# Shaping a minibinder against a RelE/ParE family toxin

The target was a RelE/ParE family toxin from a type II toxin-antitoxin system of Xanthobacter, or possibly one domain of that protein.

Target sequence: MSFRLRATARRNIETIDAYLRAESPAAAVRTASRFLSTFERLSLFPYSGEPSSRPGVRVTAVPGTRYIVTYRVLPTRDVEVIAVIHSAQNRKT

The binder was a miniprotein of 92 residues.

Starting design: MSSLSEYLEERGERIEEIKKFLESVTKDPEKVFSKLLKYGSKFRFADPPLSKEERKEYIDLLKFLIKHAKKKDKELAEFFKEDLKAVEKSEQ

The site on the target spanned a helical surface, including Arg10 to Asp17 and Ala32 to Leu44, and the neighbouring N-terminal segment with its short strand. The binder's first helix lay against the N-terminal segment and both helical stretches, while its second helix followed the stretch from Ser33 to Leu44.

All structures and binding effects described here are model predictions, and experiments might show something different. Each trial made one mutation in the parent, the best design up to that point, and was compared with it.

## Trial 1: Glu9Gly

Glu9Gly, in the binder's first helix, left predicted affinity about the same. Glutamate had packed against the target's Arg4 and Leu5 and hydrogen-bonded to the Leu5 backbone, whereas glycine only grazed Leu5 and Arg10. The binder's Arg11 also lost its salt bridge to target Glu40, while its Ser5 and Phe45 gained packing. These changes may have offset one another. The parent was kept.

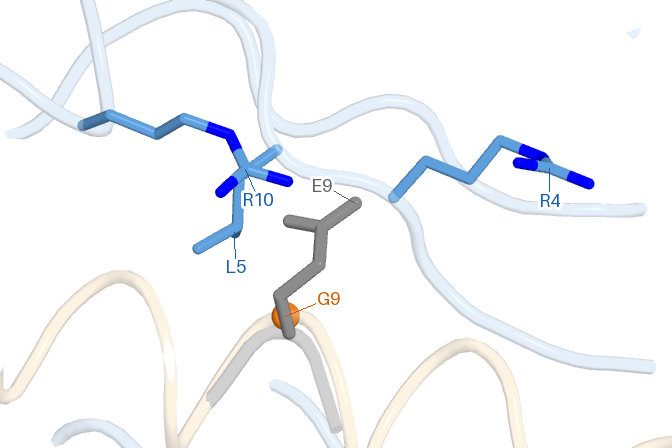
Glu9Gly beside the target's Arg4, Leu5 and Arg10, with the old side chain in gray, the new one in orange and target residues in blue. Each close-up shows one of several predicted models, with close polar atoms joined by dashes; the description keeps to bonds found in a majority of the models.

## Trial 2: Gly12Ala

With Gly12Ala, also in the first helix, the design ranked higher. Glycine had made little contact with the target's Ser2 and Phe3, but alanine packed against Phe3 and formed a backbone hydrogen bond with Ser2. Nearby, the binder's Leu8 reached target Phe39, and its Glu9 traded contacts with target Arg4 and the Leu5 backbone for a salt bridge to Arg10. The added methyl group probably filled a small gap and steadied the helix. Ala12 was carried forward.

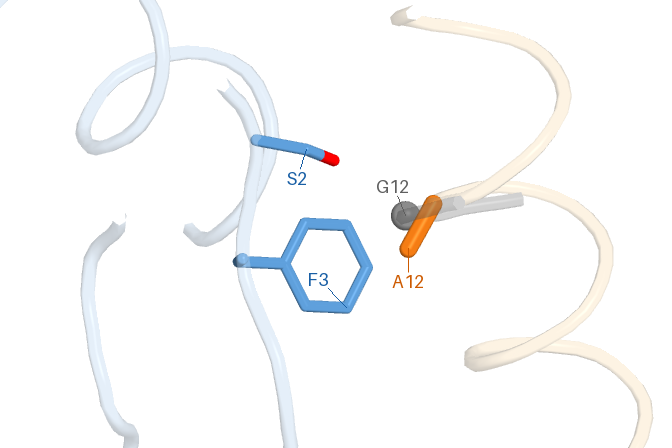
Gly12Ala with the target's Ser2 and Phe3.

## Trial 3: Arg44Glu

Predicted affinity fell with Arg44Glu, in the binder's second helix. The arginine had no consistent target contact in this parent, yet the variant could not be placed confidently on the target, so the contacts did not explain the loss. The mutation was discarded.

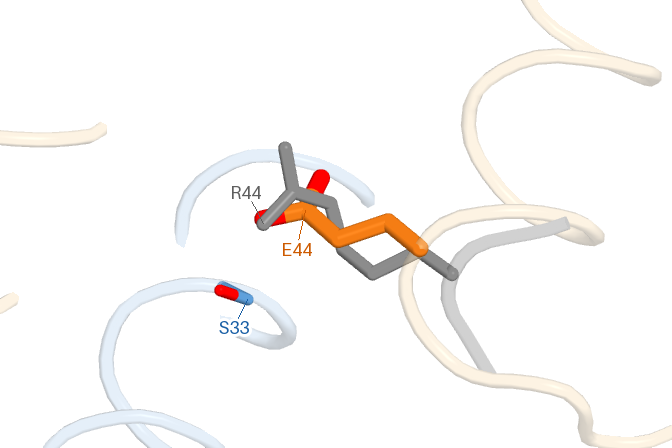
Arg44Glu, laid onto the parent's pose, near the target's Ser33.

## Trial 4: Ala12Ile

Ala12Ile ranked far lower. Alanine had fitted against the target's Ser2 and Phe3, but with isoleucine no reliable binding pose emerged. A bulky, β-branched side chain was probably too large for a spot where the helix came so close to the target. Ala12 stayed.

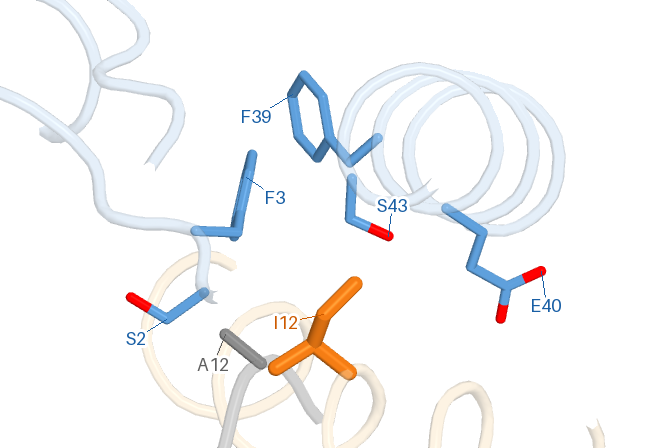
Ala12Ile among the target's Ser2, Phe3, Phe39, Glu40 and Ser43.

## Trial 5: Arg44Ser

Arg44Ser brought a large fall in predicted affinity and again left the pose uncertain. Because serine is neutral, the earlier result could not be blamed simply on glutamate's negative charge. Arginine itself seemed to matter, although its contacts in this parent did not show why. It was retained.

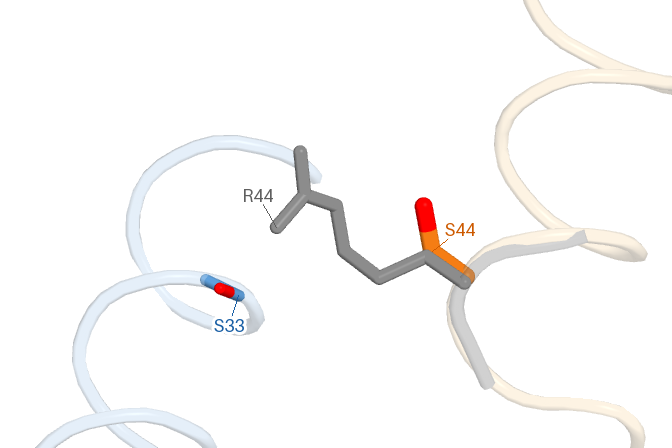
Arg44Ser, superimposed on the parent's pose, near the target's Ser33.

## Trial 6: Phe45Glu

Predicted affinity rose sharply with Phe45Glu, in the binder's second helix. Phenylalanine had rested on the target's Ser33 and Arg34, a polar patch to which its ring could offer no conventional hydrogen bond. Glutamate still packed against Arg34, formed a salt bridge with it, and hydrogen-bonded to Ser33 and Ser37. The binder's adjacent Arg44 also began to pack on target Leu36. Matching a polar surface with a polar side chain was the likely benefit, and Glu45 entered the parent.

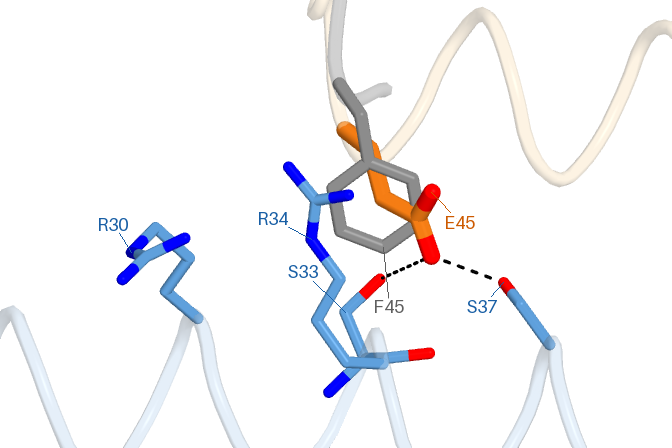
Phe45Glu with the target's Arg30, Ser33, Arg34 and Ser37.

## Trial 7: Ala12Gly

The reversion Ala12Gly ranked lower. Packing on the target's Phe3 and the backbone hydrogen bond to Ser2 gave way to faint contact. Elsewhere, the binder's Arg44 lost a hydrogen bond to target Ser33, and gains by its Ile15 and Ser41 did not make up the difference. Position 12 appeared to have a narrow size preference, with glycine too small and isoleucine too large. Alanine was kept.

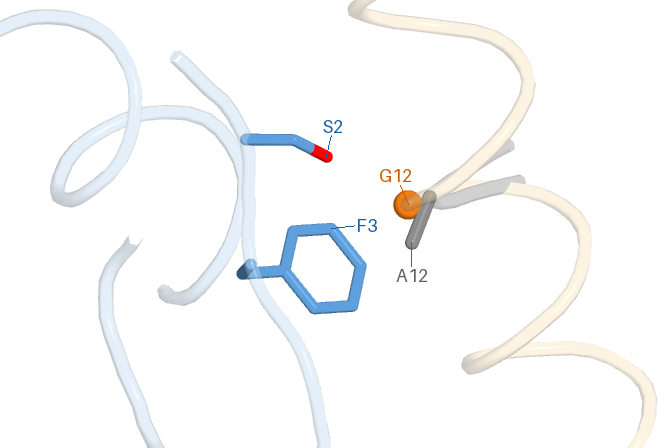
Ala12Gly beside the target's Ser2 and Phe3.

## Trial 8: Leu4Tyr

Leu4Tyr, near the start of the first helix, caused predicted affinity to fall steeply. Leucine had packed against the target's Ile13, Asp17 and Ala32, with its backbone hydrogen-bonded to Glu14. The tyrosine variant had no dependable pose, which suggested that a long, rigid ring could not fit the space that leucine occupied. The mutation was dropped.

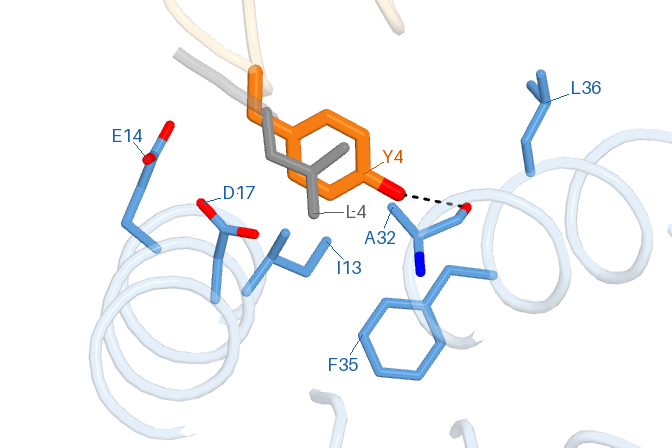
Leu4Tyr among the target's Ile13, Glu14, Asp17, Ala32, Phe35 and Leu36.

## Trial 9: Glu30Phe

Glu30Phe, in the second helix, raised predicted affinity. Glutamate had made no lasting contact with the target, whereas phenylalanine packed on the target's Leu44 and Phe45. The ring probably helped by covering nonpolar surface at the edge of the site. This mirrored binder position 45, where the opposite exchange had suited polar neighbours. Phe30 was carried forward.

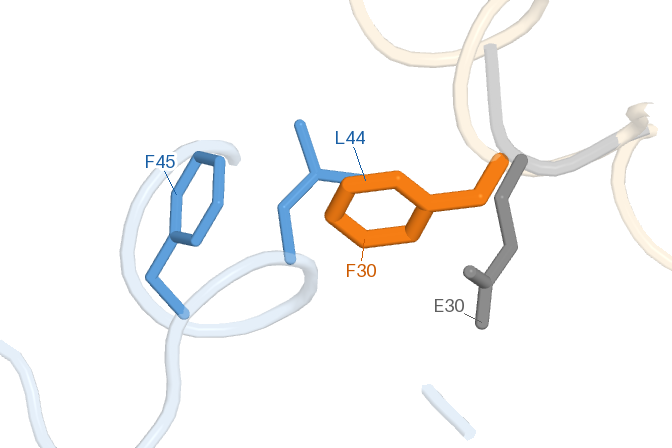
Glu30Phe with the target's Leu44 and Phe45.

## Trial 10: Glu45His

The design with Glu45His ranked about level with the parent. Histidine kept the packing on the target's Ser33 and Arg34 and hydrogen-bonded to the Ser33 backbone, but lacked glutamate's salt bridge to Arg34 and hydrogen bond to Ser37. The binder's Arg44 lost contacts, while its Ile15 and Glu16 gained some. The earlier advantage over phenylalanine may therefore have owed more to polarity and hydrogen bonding than to negative charge. Glu45 remained.

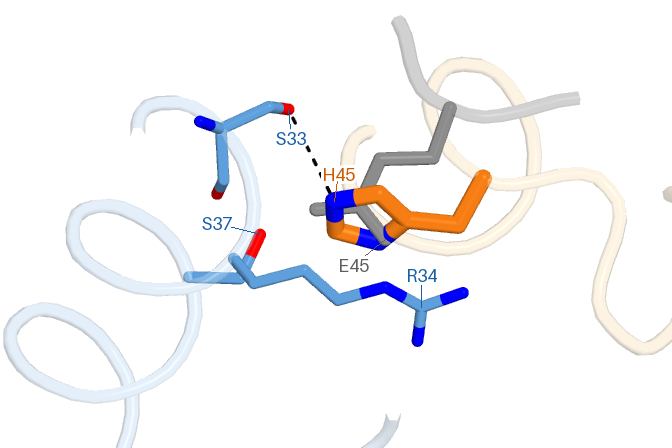
Glu45His beside the target's Ser33, Arg34 and Ser37.

## Trial 11: Tyr7Asn

Predicted affinity fell when Tyr7Asn was made in the first helix. Tyrosine had lain against the target's Leu36, while asparagine held no stable contact, and the binder's Ile15 also lost its packing on target Glu40. The short polar side chain probably left Leu36 less well covered. Tyr7 was kept.

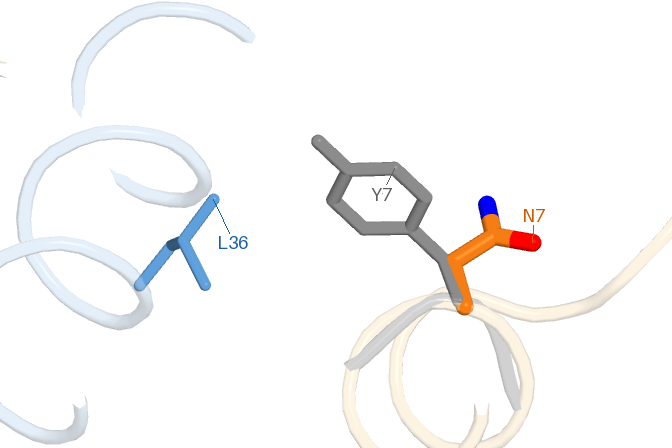
Tyr7Asn next to the target's Leu36.

## Trial 12: Phe33Leu

Phe33Leu, in the second helix, ranked higher. Both side chains packed on the target's Leu44, so the visible differences lay elsewhere. The binder's Phe30 reached target Met1 and its Ser34 reached target Leu44, although Ile15 lost contact with target Glu40 and Glu45 lost its hydrogen bond to target Ser33. The smaller leucine may have let this end of the helix settle closer. Leu33 joined the parent.

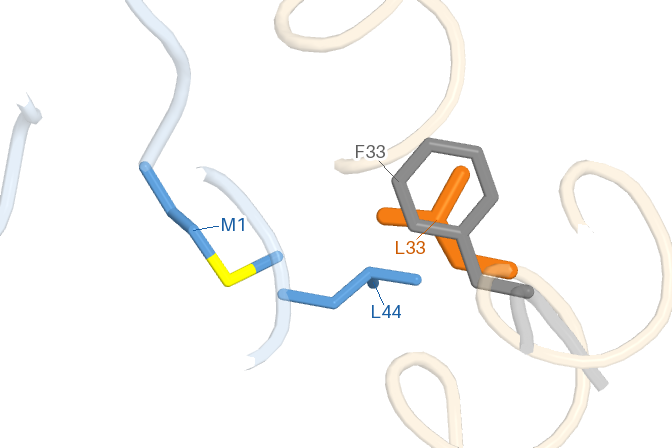
Phe33Leu with the target's Met1 and Leu44.

## Trial 13: Arg44Lys

Arg44Lys lowered predicted affinity greatly. In this parent, the binder's Arg44 packed on the target's Leu36, hydrogen-bonded to Ser37 and formed a salt bridge with Glu40. Lysine sustained none of these contacts, and hydrogen bonds from the binder's Leu4 and Ser41 also disappeared. Positive charge alone was evidently insufficient, perhaps because lysine lacks the flat guanidinium group that can engage several partners at once. Arginine stayed.

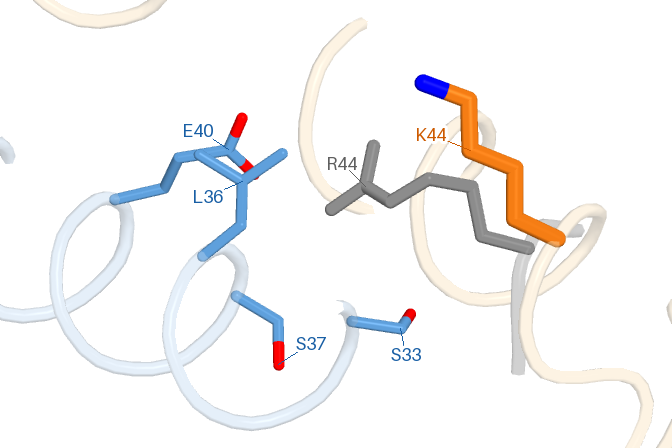
Arg44Lys among the target's Ser33, Leu36, Ser37 and Glu40.

## Trial 14: Arg44Ala

With Arg44Ala, the design ranked far lower. Alanine merely brushed the target's Ser33 and did not reach Leu36, Ser37 or Glu40. The binder's Glu45 and Asp47 both lost their salt bridges to target Arg34, and its Ile15 lost packing on target Ser2. Arginine may thus have helped hold its neighbours in position. The parent was unchanged.

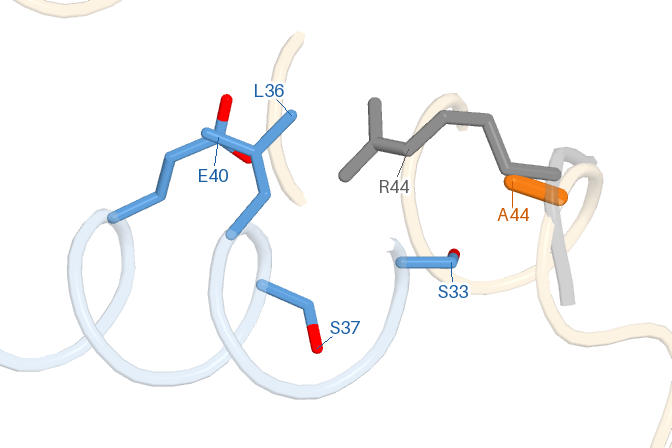
Arg44Ala with the target's Ser33, Leu36, Ser37 and Glu40.

## Trial 15: Arg44Gln

A large fall in predicted affinity followed Arg44Gln. Although fairly long and able to hydrogen-bond, glutamine only skimmed the target's Ser33 in place of arginine's contacts. The binder's Ser34 and Ser41 also lost their holds on target Leu44 and Ser37, respectively. Taken together, the substitutions suggested that this position needed arginine's combination of reach, charge and shape, and Arg44 was retained.

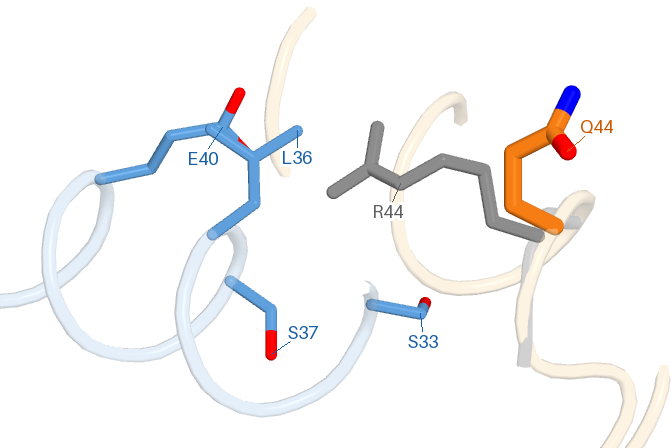
Arg44Gln near the target's Ser33, Leu36, Ser37 and Glu40.

## Trial 16: Ser5Val

Ser5Val, in the first helix, made little difference to predicted affinity. Serine had packed on the target's Arg10 and Glu14 and hydrogen-bonded to Glu14. Valine kept that packing and extended it to Ile13, but the hydrogen bonds to Glu14 from binder positions 3, 4 and 5 were lost. Nonpolar contact may have compensated for the missing polar interactions. Ser5 was kept.

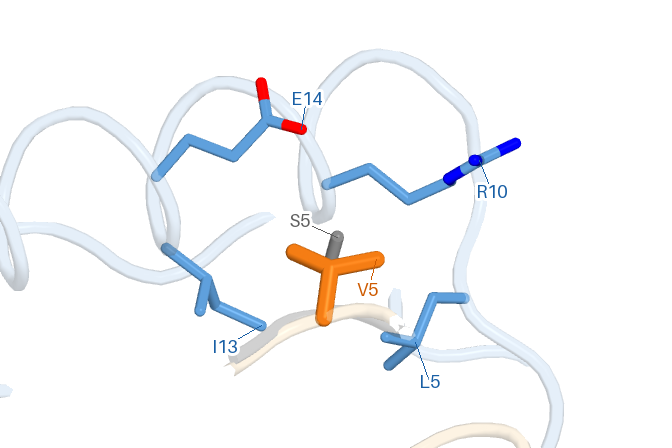
Ser5Val with the target's Leu5, Arg10, Ile13 and Glu14.

## The resulting design

The best design was the one made in trial 12, carrying Gly12Ala, Glu30Phe, Phe33Leu and Phe45Glu. It ranked far higher than the starting design, and its interface was predicted with confidence.

Final design: MSSLSEYLEERAERIEEIKKFLESVTKDPFKVLSKLLKYGSKFREADPPLSKEERKEYIDLLKFLIKHAKKKDKELAEFFKEDLKAVEKSEQ

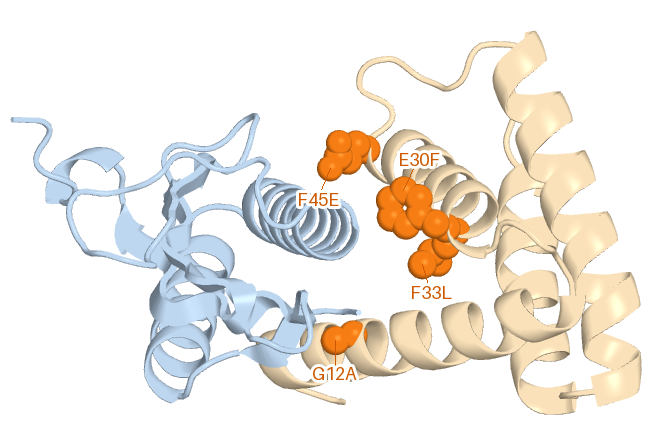
The whole final complex, with the target in pale blue, the binder in pale orange and side chains that differ from the start as orange spheres.

## What this target wants from a binder

Along the binder's first helix, the predictions favored closely fitted nonpolar side chains: leucine at position 4 against the target's Ile13 and Ala32, a large residue such as tyrosine at 7 over Leu36, and alanine at 12 against Phe3. The binder's Leu8 and Ile15 added packing but were not tested. Positions 5 and 9 each tolerated the one substitution tried.

Along the second helix, the predictions favored hydrophobic residues at one end, with phenylalanine at 30 and leucine at 33 covering the target's Leu44. At the other end they favored arginine at 44, spanning the target's Leu36, Ser37 and Glu40, and a polar, hydrogen-bonding residue at 45, either glutamate or histidine, facing Ser33 and Arg34.

The choices to avoid, by predicted affinity, were tyrosine at binder position 4, a short polar residue at 7, glycine or a bulky side chain at 12, phenylalanine at 45, and every tested replacement of Arg44, even lysine.